Client: What surface does the nanobody cover on this MoaD/ThiS family protein from Nitrospirota?

Target: MVTVLVFGLTLRDAVGETEFELEVPEPTTVRKLVEANQDRMGPLLQFLLNREMMIAVNKKVSGEDTVVKDGDIVKFSHQSRTSYDGTRDIPI

Starting nanobody: EVQLVESGGGLVQAGGSLRLSCAASGSISSASWIGWYRQAPGKQRVVVASINSGGTTYYSNSVKGRFTISRDNAKNTVYLQMNSLKPEDTAVYYCWLRVSGSTDYWGQGTQVTVSS

Structure prediction before any mutation:
């Protein structure tokens, strides 16, 4: 099981849950985990694509391609993007 | 390294249709995501539609049911079919791809103007 933590009002309103577990039978990535579980995490895709979501795996700042395996904890937080020109710099 | 060239923008009346094309200078098969963003006057650039290497699509709620993304890997081209256009769809449309979680590539943009 992978534990998913959803932080902040924006993401919690979109997902409707604050903490849940997902079966992860084989190592995957954060991006693929979200894509495979769209029934619960589909609303997160807009934030992922728009670079409005900070990702941490096991308390380490991570990205959408970070590997996720059984026993891991994935935290999603809303992150303001740098809005200057449509290119997004995401502070870590 | 990757260049993206959009075409197909223009002026169209509300209720009309346009088809945007984006030709990539390199293979799109390795992209995590490829698709379209738009930027309306005074607003941030936001995702409109995307497609991953496995064929999974995403559409923003404002365009779902009206827009269709597709791709042709052999031609390194992605398309956005825009139907039932509304004045609020007026924006510069950017072709975009993400190779990894850290790198985005952008086209120059094509103007779409929908008049009432």
């Amino acid at each position: 099981m992978v534990t998913v933590l959803v932080f902040g009002l924006t993401l919690r309103d979109a997902v409707g849950e604050t903490e849940f577990e997902l079966e992860v039978p084989e190592p995957t990535t954060v991006r693929k985990l979200v894509e495979a579980n769209q029934d619960r995490m589909g609303p997160l895709l807009q934030f992922l694509l728009n670079r409005e979501m900070m990702i941490a795996v096991n308390k380490k700042v991570s990205g959408e391609d970070t590997v996720v395996k059984d026993g891991d904890i994935v935290k999603f937080s809303h992150q303001s993007r740098t809005s200057y020109d449509g290119t997004r710099d995401i502070p870590i | 390294e990757v260049q993206l060239v959009e075409s197909g923008g223009g002026l169209v009346q509300a209720g009309g249709s346009l088809r945007l094309s984006c030709a990539a200078s390199g293979s799109i098969s390795s992209a995590s995501w490829i698709g379209w963003y738009r930027q309306a006057p005074g607003k941030q650039r936001v995702v409109v539609a995307s497609i991953n290497s496995g064929g999974t699509t995403y559409y923003s709620n404002s365009v779902k049911g009206r827009f269709t993304i597709s791709r042709d890997n052999a031609k390194n081209t992605v398309y956005l079919q825009m139907n039932s256009l509304k004045p609020e769809d007026t924006a510069v449309y950017y072709c975009w791809l993400r190779v990894s979680g850290s790198t985005d590539y952008w086209g120059q943009g094509t103007q779409v103007t929908v008049s009432s």

Consultant: It covers a helical face, including the target's Arg31, Glu35, Leu45 and Leu49, and loops bearing Arg51, Glu64 and Arg81. Numbering is sequential along each chain, without an antibody scheme. All structures and outcomes here are computed, so experiments could disagree.

Client: What do S32G and R98T do? In the nanobody, CDR1's Ser32 rests against target Arg31. CDR3's Arg98 forms a salt bridge with target Glu64, hydrogen-bonds to the Leu48 and Leu49 backbone, and lies against Leu49 and Arg51.

Consultant: The pair is predicted to be severely damaging, and no reliable pose emerges. Threonine probably cannot span arginine's contacts, though the glycine may also contribute.

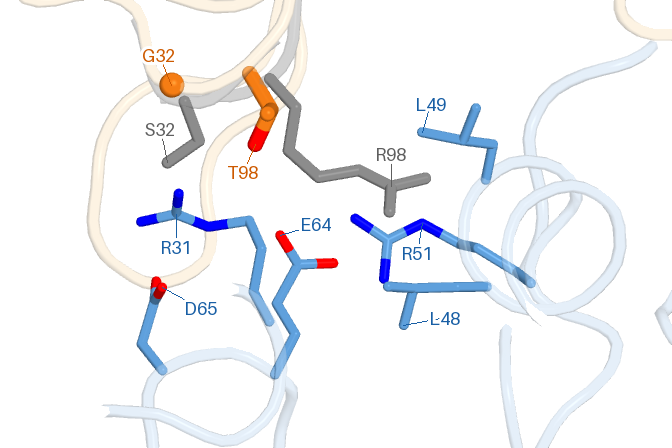
R98T and S32G overlaid on the starting pose near target Arg31, Leu49 and Glu64, with old side chains gray, new ones orange and target residues blue. Each close-up shows one of several predicted models, with close polar atoms joined by dashes; the text follows the consensus of the predictions, so the two can differ.

Client: And Y58W? Tyr58, in CDR2, lies against target Leu45, Gln46 and Leu49.

Consultant: Predicted binding is stronger, making this the current lead. Tryptophan keeps those contacts and hydrogen-bonds to the backbone of target Gly42, probably through its ring NH.

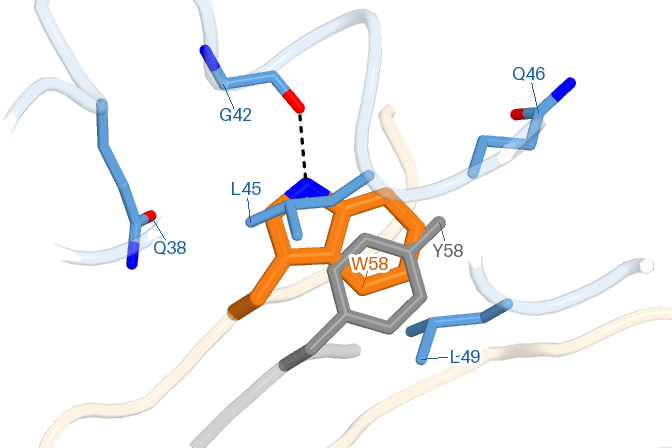
Y58W beside target Gly42, Leu45, Gln46 and Leu49.

Client: What about D104Y? CDR3's Asp104 forms a salt bridge with target Arg51.

Consultant: Predicted affinity is far lower, with no dependable placement. The lost negative charge may matter especially because target Arg51 sits near the nanobody's own positive Arg98.

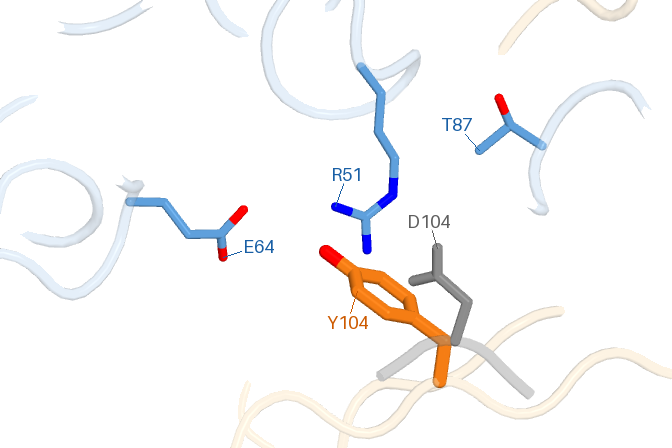
D104Y overlaid on the lead's pose near target Arg51.

Client: How do W96F and S100K fare in CDR3? Trp96 leans on target Leu49, while Ser100 grazes target Asp65.

Consultant: They are predicted to diminish binding. Phenylalanine hardly reaches Leu49, lysine still only grazes Asp65, and the nanobody's Gln44 stops packing against target Arg81. Poorer coverage of the leucine is plausible, but neither mutation is isolated.

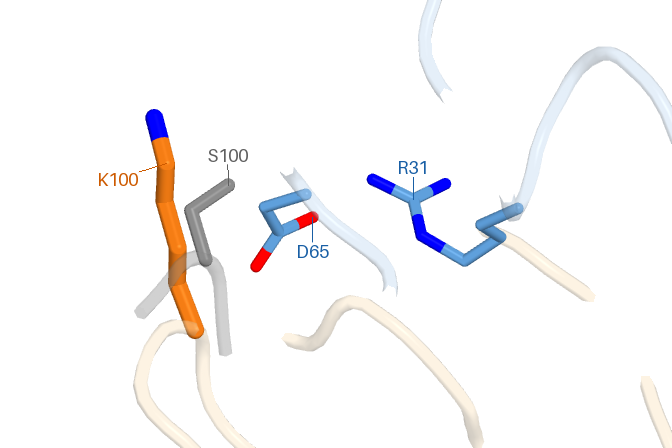
S100K with target Arg31 and Asp65.

Client: And N52R with R98F? CDR2's Asn52 hydrogen-bonds to target Glu35, and Arg98 pairs with target Glu64.

Consultant: The combination is predicted to be highly deleterious, leaving the pose uncertain. Phenylalanine can supply neither arginine's charge nor its side-chain hydrogen bonds, which may be part of the cause.

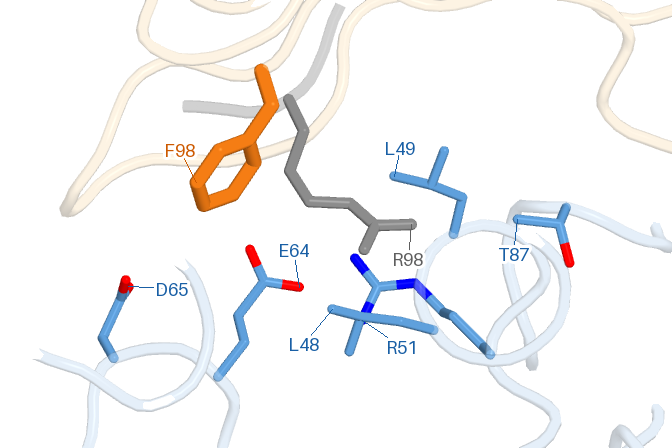
R98F overlaid on the lead's pose near target Leu49, Arg51 and Glu64.

Client: What if N52R alone replaces the asparagine bonded to target Glu35?

Consultant: Predicted binding is weaker than the current lead's. Arginine packs against Glu35 and forms a salt bridge, but also approaches target Arg31, whose repulsion may outweigh that gain. A pose survives, implicating R98F in the previous variant's larger loss.

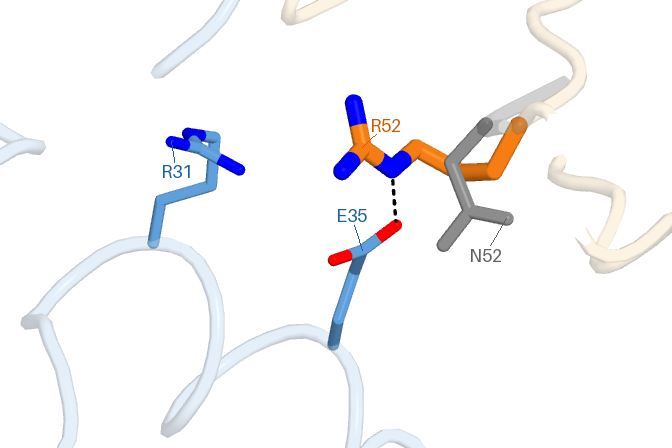
N52R with target Arg31 and Glu35.

Client: What about T57Y and D104F? CDR2's Thr57 brushes target Gln38, and Asp104 pairs with target Arg51.

Consultant: They are predicted to diminish binding sharply, and the complex cannot be placed reliably. This resembles D104Y, so the missing carboxylate could suffice, leaving T57Y's effect unknown.

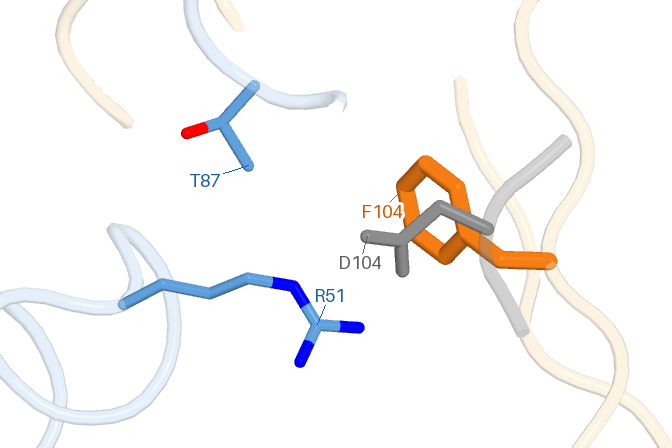
D104F overlaid on the lead's pose near target Arg51 and Thr87.

Client: And N52A with S53E? Asn52 bonds to target Glu35, while its neighbor Ser53 has no consistent partner.

Consultant: This variant is predicted to be advantageous and becomes the current lead. Alanine nestles against Glu35, and glutamate forms a salt bridge with target Arg31. An acid plausibly suits this positive spot, although the mutations share the credit.

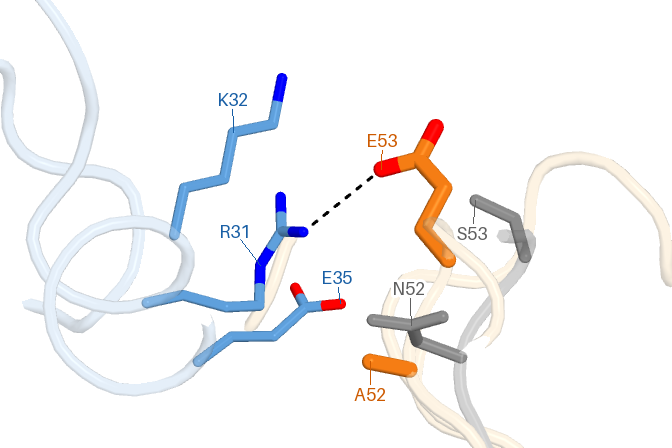
N52A and S53E beside target Arg31, Lys32 and Glu35.

Client: What happens with the reversions E53S and W58Y? Glu53 pairs with target Arg31, and Trp58 bonds to target Gly42 while touching Leu45 and Gln46.

Consultant: Predicted affinity is lower. Serine hydrogen-bonds to Arg31 and tyrosine touches Leu45, Gln46 and Leu49, but the salt bridge and the Gly42 bond vanish. Either loss could contribute.

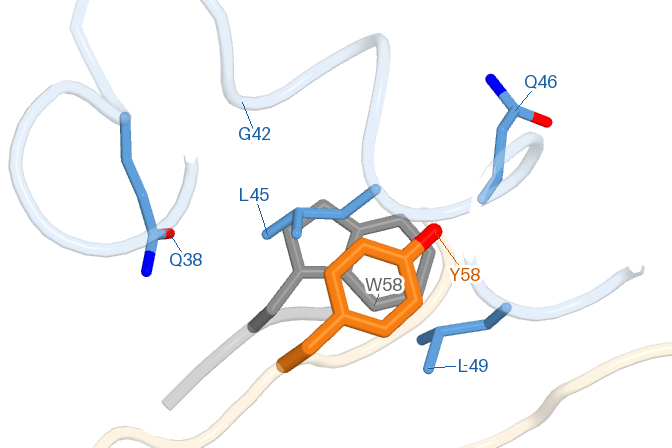
W58Y near target Gly42, Leu45, Gln46 and Leu49.

Client: How about W33I? CDR1's Trp33 now lies against target Arg31, Leu45 and Leu49 and hydrogen-bonds to Glu64.

Consultant: It is predicted to be neutral, so the current lead stays. Isoleucine retains only Leu49, and the nanobody's Ser32, Val47 and Ala52 lose some packing. New links may compensate: Glu53 pairs with target Lys32, and the Thr57 backbone bonds to target Gln38.

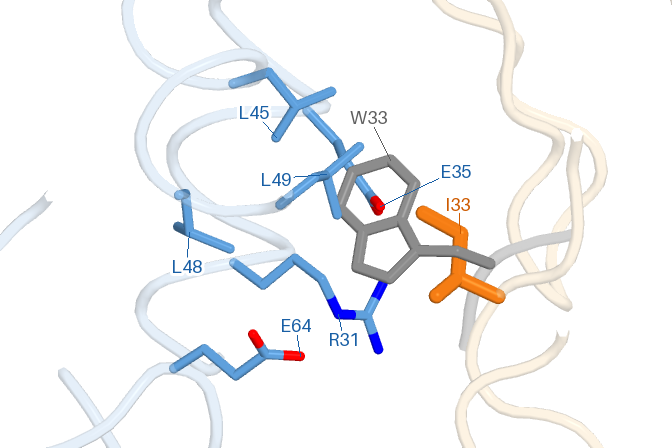
W33I among target Arg31, Leu45, Leu49 and Glu64.

Client: And W33Y with W58Y? Both tryptophans touch target Leu45, with Trp33 bonding to target Glu64 and Trp58 to Gly42.

Consultant: The pair is predicted to be tolerated, with no clear gain, and is not kept. Tyr33 contacts target Arg31, Glu35, Leu48 and Leu49 and hydrogen-bonds to Glu35, while Tyr58 lacks the Gly42 bond. Since tryptophan is favored at 58, a gain at 33 may be masking a loss.

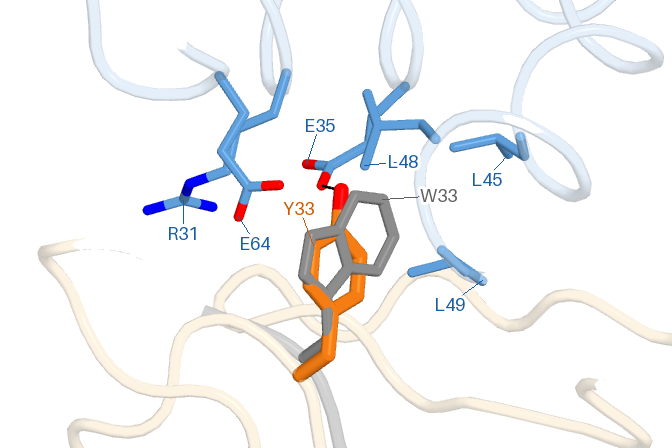
W33Y among target Arg31, Glu35, Leu48 and Leu49.

Client: What about W33Y with G101E? Trp33 covers target Arg31, Leu45 and Leu49, and the backbone of CDR3's Gly101 bonds to target Asp65.

Consultant: They are predicted to boost binding, and both enter the current lead. Tyr33 again bonds to Glu35. Glu101 lies along target Gly63 and Glu64, bonds to the Glu64 and Asp65 backbone, and reaches Arg51 through its own backbone. The nanobody's Arg45 gains contact with target Pro91, while Ser102 loses its bond to Arg51. The new hydrogen bonds may outweigh repulsion from Asp65, but neither mutation's share is known.

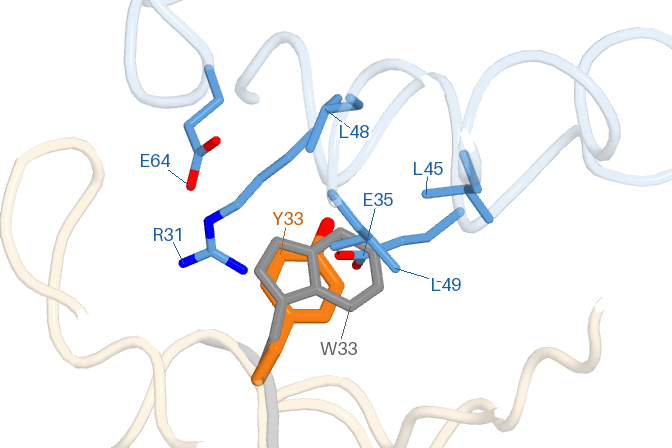
W33Y beside target Arg31, Glu35, Leu49 and Glu64.

Client: And W58H? Trp58 still bonds to target Gly42 and rests on Leu45 and Gln46.

Consultant: This is predicted to be deleterious. Histidine keeps the packing but misses Gly42, and the nanobody's Arg45 loses contact with target Ile90 and Pro91. As with tyrosine, the ring probably cannot position a donor for that backbone bond.

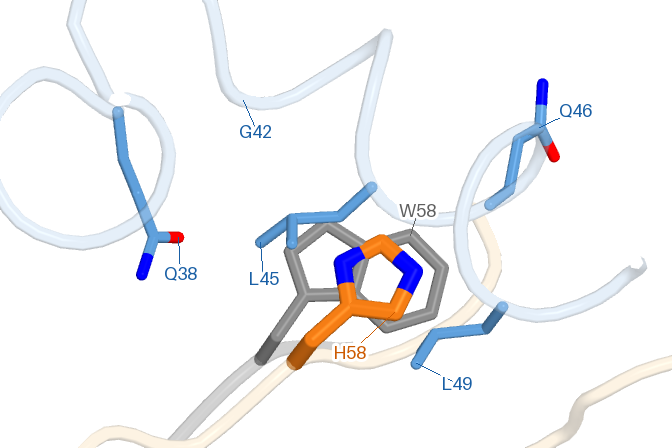
W58H near target Gly42, Leu45 and Gln46.

Client: What do W58Y and R98Y do? Trp58 bonds to target Gly42, and Arg98 links target Leu49 and Glu64.

Consultant: Predicted binding is much weaker, without a trustworthy pose. Other Tyr58 designs retain a pose, so losing Arg98 is the likelier cause.

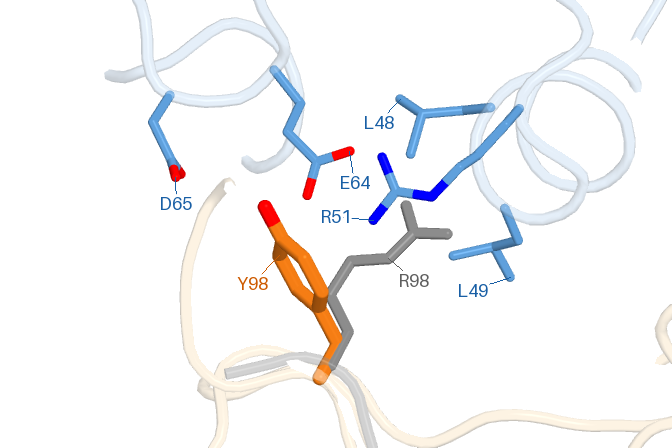
R98Y overlaid on the lead's pose near target Leu49, Arg51 and Glu64.

Client: And S100D with D104R? Ser100 skims target Arg51 and Asp65, while Asp104 pairs with that arginine.

Consultant: These are predicted to be very damaging, and the binding mode is unresolved. Both could introduce repulsion, with Arg104 near target Arg51 and Asp100 near target Asp65.

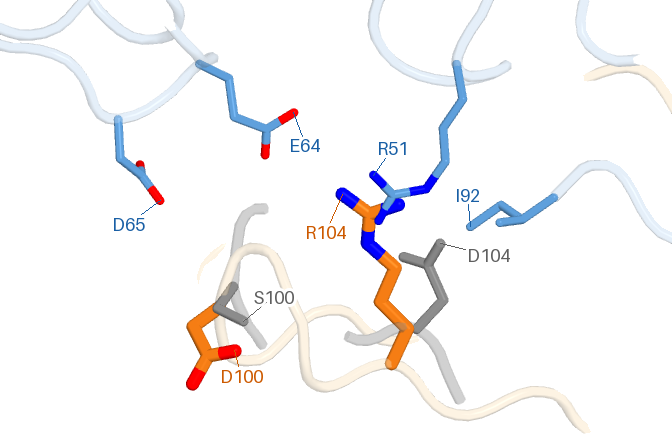
D104R and S100D overlaid on the lead's pose near target Arg51 and Asp65.

Client: What about D104G, removing the side chain that pairs with target Arg51?

Consultant: Predicted affinity falls steeply, and no convincing pose remains. Glycine fares as badly as tyrosine, pointing to the missing carboxylate rather than crowding.

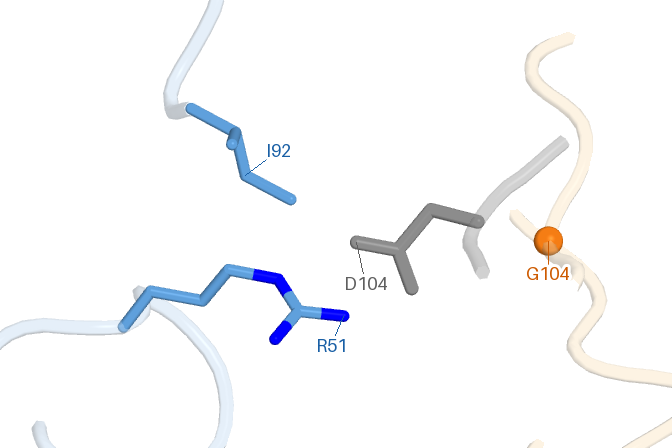
D104G overlaid on the lead's pose near target Arg51 and Ile92.

Client: How do A52G and E101A fare? Ala52 touches target Glu35, and Glu101 follows the target's Gly63 to Asp65 loop.

Consultant: Predicted binding is weaker. Glycine scarcely meets Glu35. Ala101 touches Glu64 and bonds through its backbone to target Arg51 and Asp65, but lacks glutamate's side-chain bonds. The nanobody's Arg45 also loses contact with target Ile90. Either truncation could be responsible.

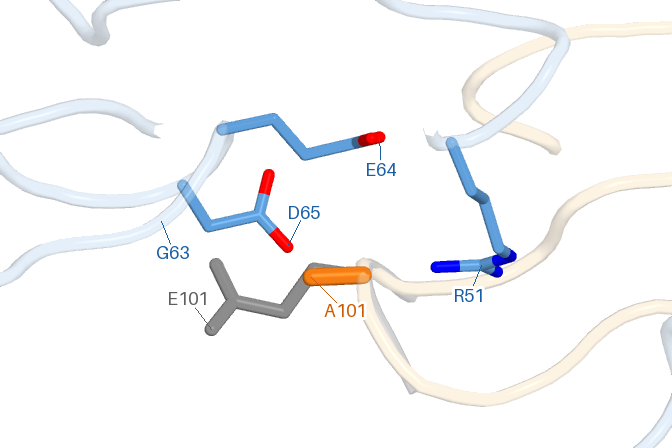
E101A beside target Arg51, Gly63, Glu64 and Asp65.

Client: And R98K with D104I? Arg98 pairs with target Glu64, and Asp104 with target Arg51.

Consultant: The variant is predicted to be strongly deleterious, with no credible pose. Losing Asp104 could explain that alone, so whether lysine can replace Arg98 remains open.

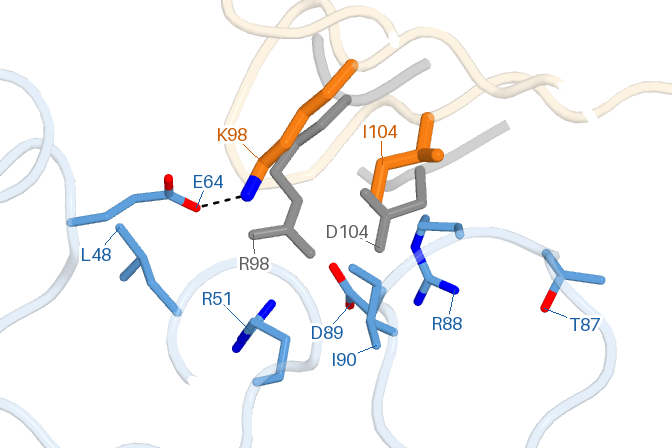
R98K and D104I overlaid on the lead's pose near target Arg51 and Glu64.

Client: Which design comes out best?

Consultant: The one carrying W33Y, N52A, S53E, Y58W and G101E. Its predicted binding is far stronger than the starting nanobody's, and its interface is modelled with confidence.

Final nanobody: EVQLVESGGGLVQAGGSLRLSCAASGSISSASYIGWYRQAPGKQRVVVASIAEGGTTWYSNSVKGRFTISRDNAKNTVYLQMNSLKPEDTAVYYCWLRVSESTDYWGQGTQVTVSS

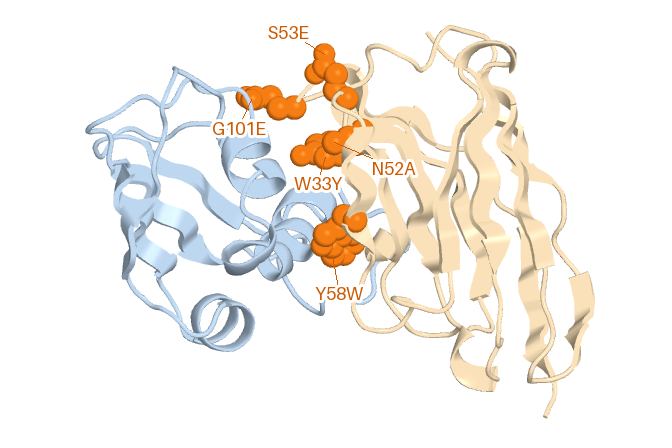
The final complex, with the target pale blue, the nanobody pale orange and side chains differing from the start as orange spheres.

Client: So what does this target want from a binder?

Consultant: The predictions most clearly favor Asp104 opposite target Arg51. They also favor Arg98 reaching target Glu64, although it never changes alone. On the helical face, they prefer tryptophan at 58 to bond with target Gly42. Target Leu49 is surrounded by the nanobody's Tyr33, Tyr37, Val47 and Trp96, while framework Gln44 and Arg45 hold target Arg81.

Position 33 accepts different hydrophobic shapes, and its tyrosine is favored together with Glu101, which bonds to the target's loop backbone. Small Ala52 with acidic Glu53 suits the target's Glu35 and Arg31 patch. The predictions argue against removing the charges at 98 or 104, placing arginine at 52, or shrinking the ring at 58.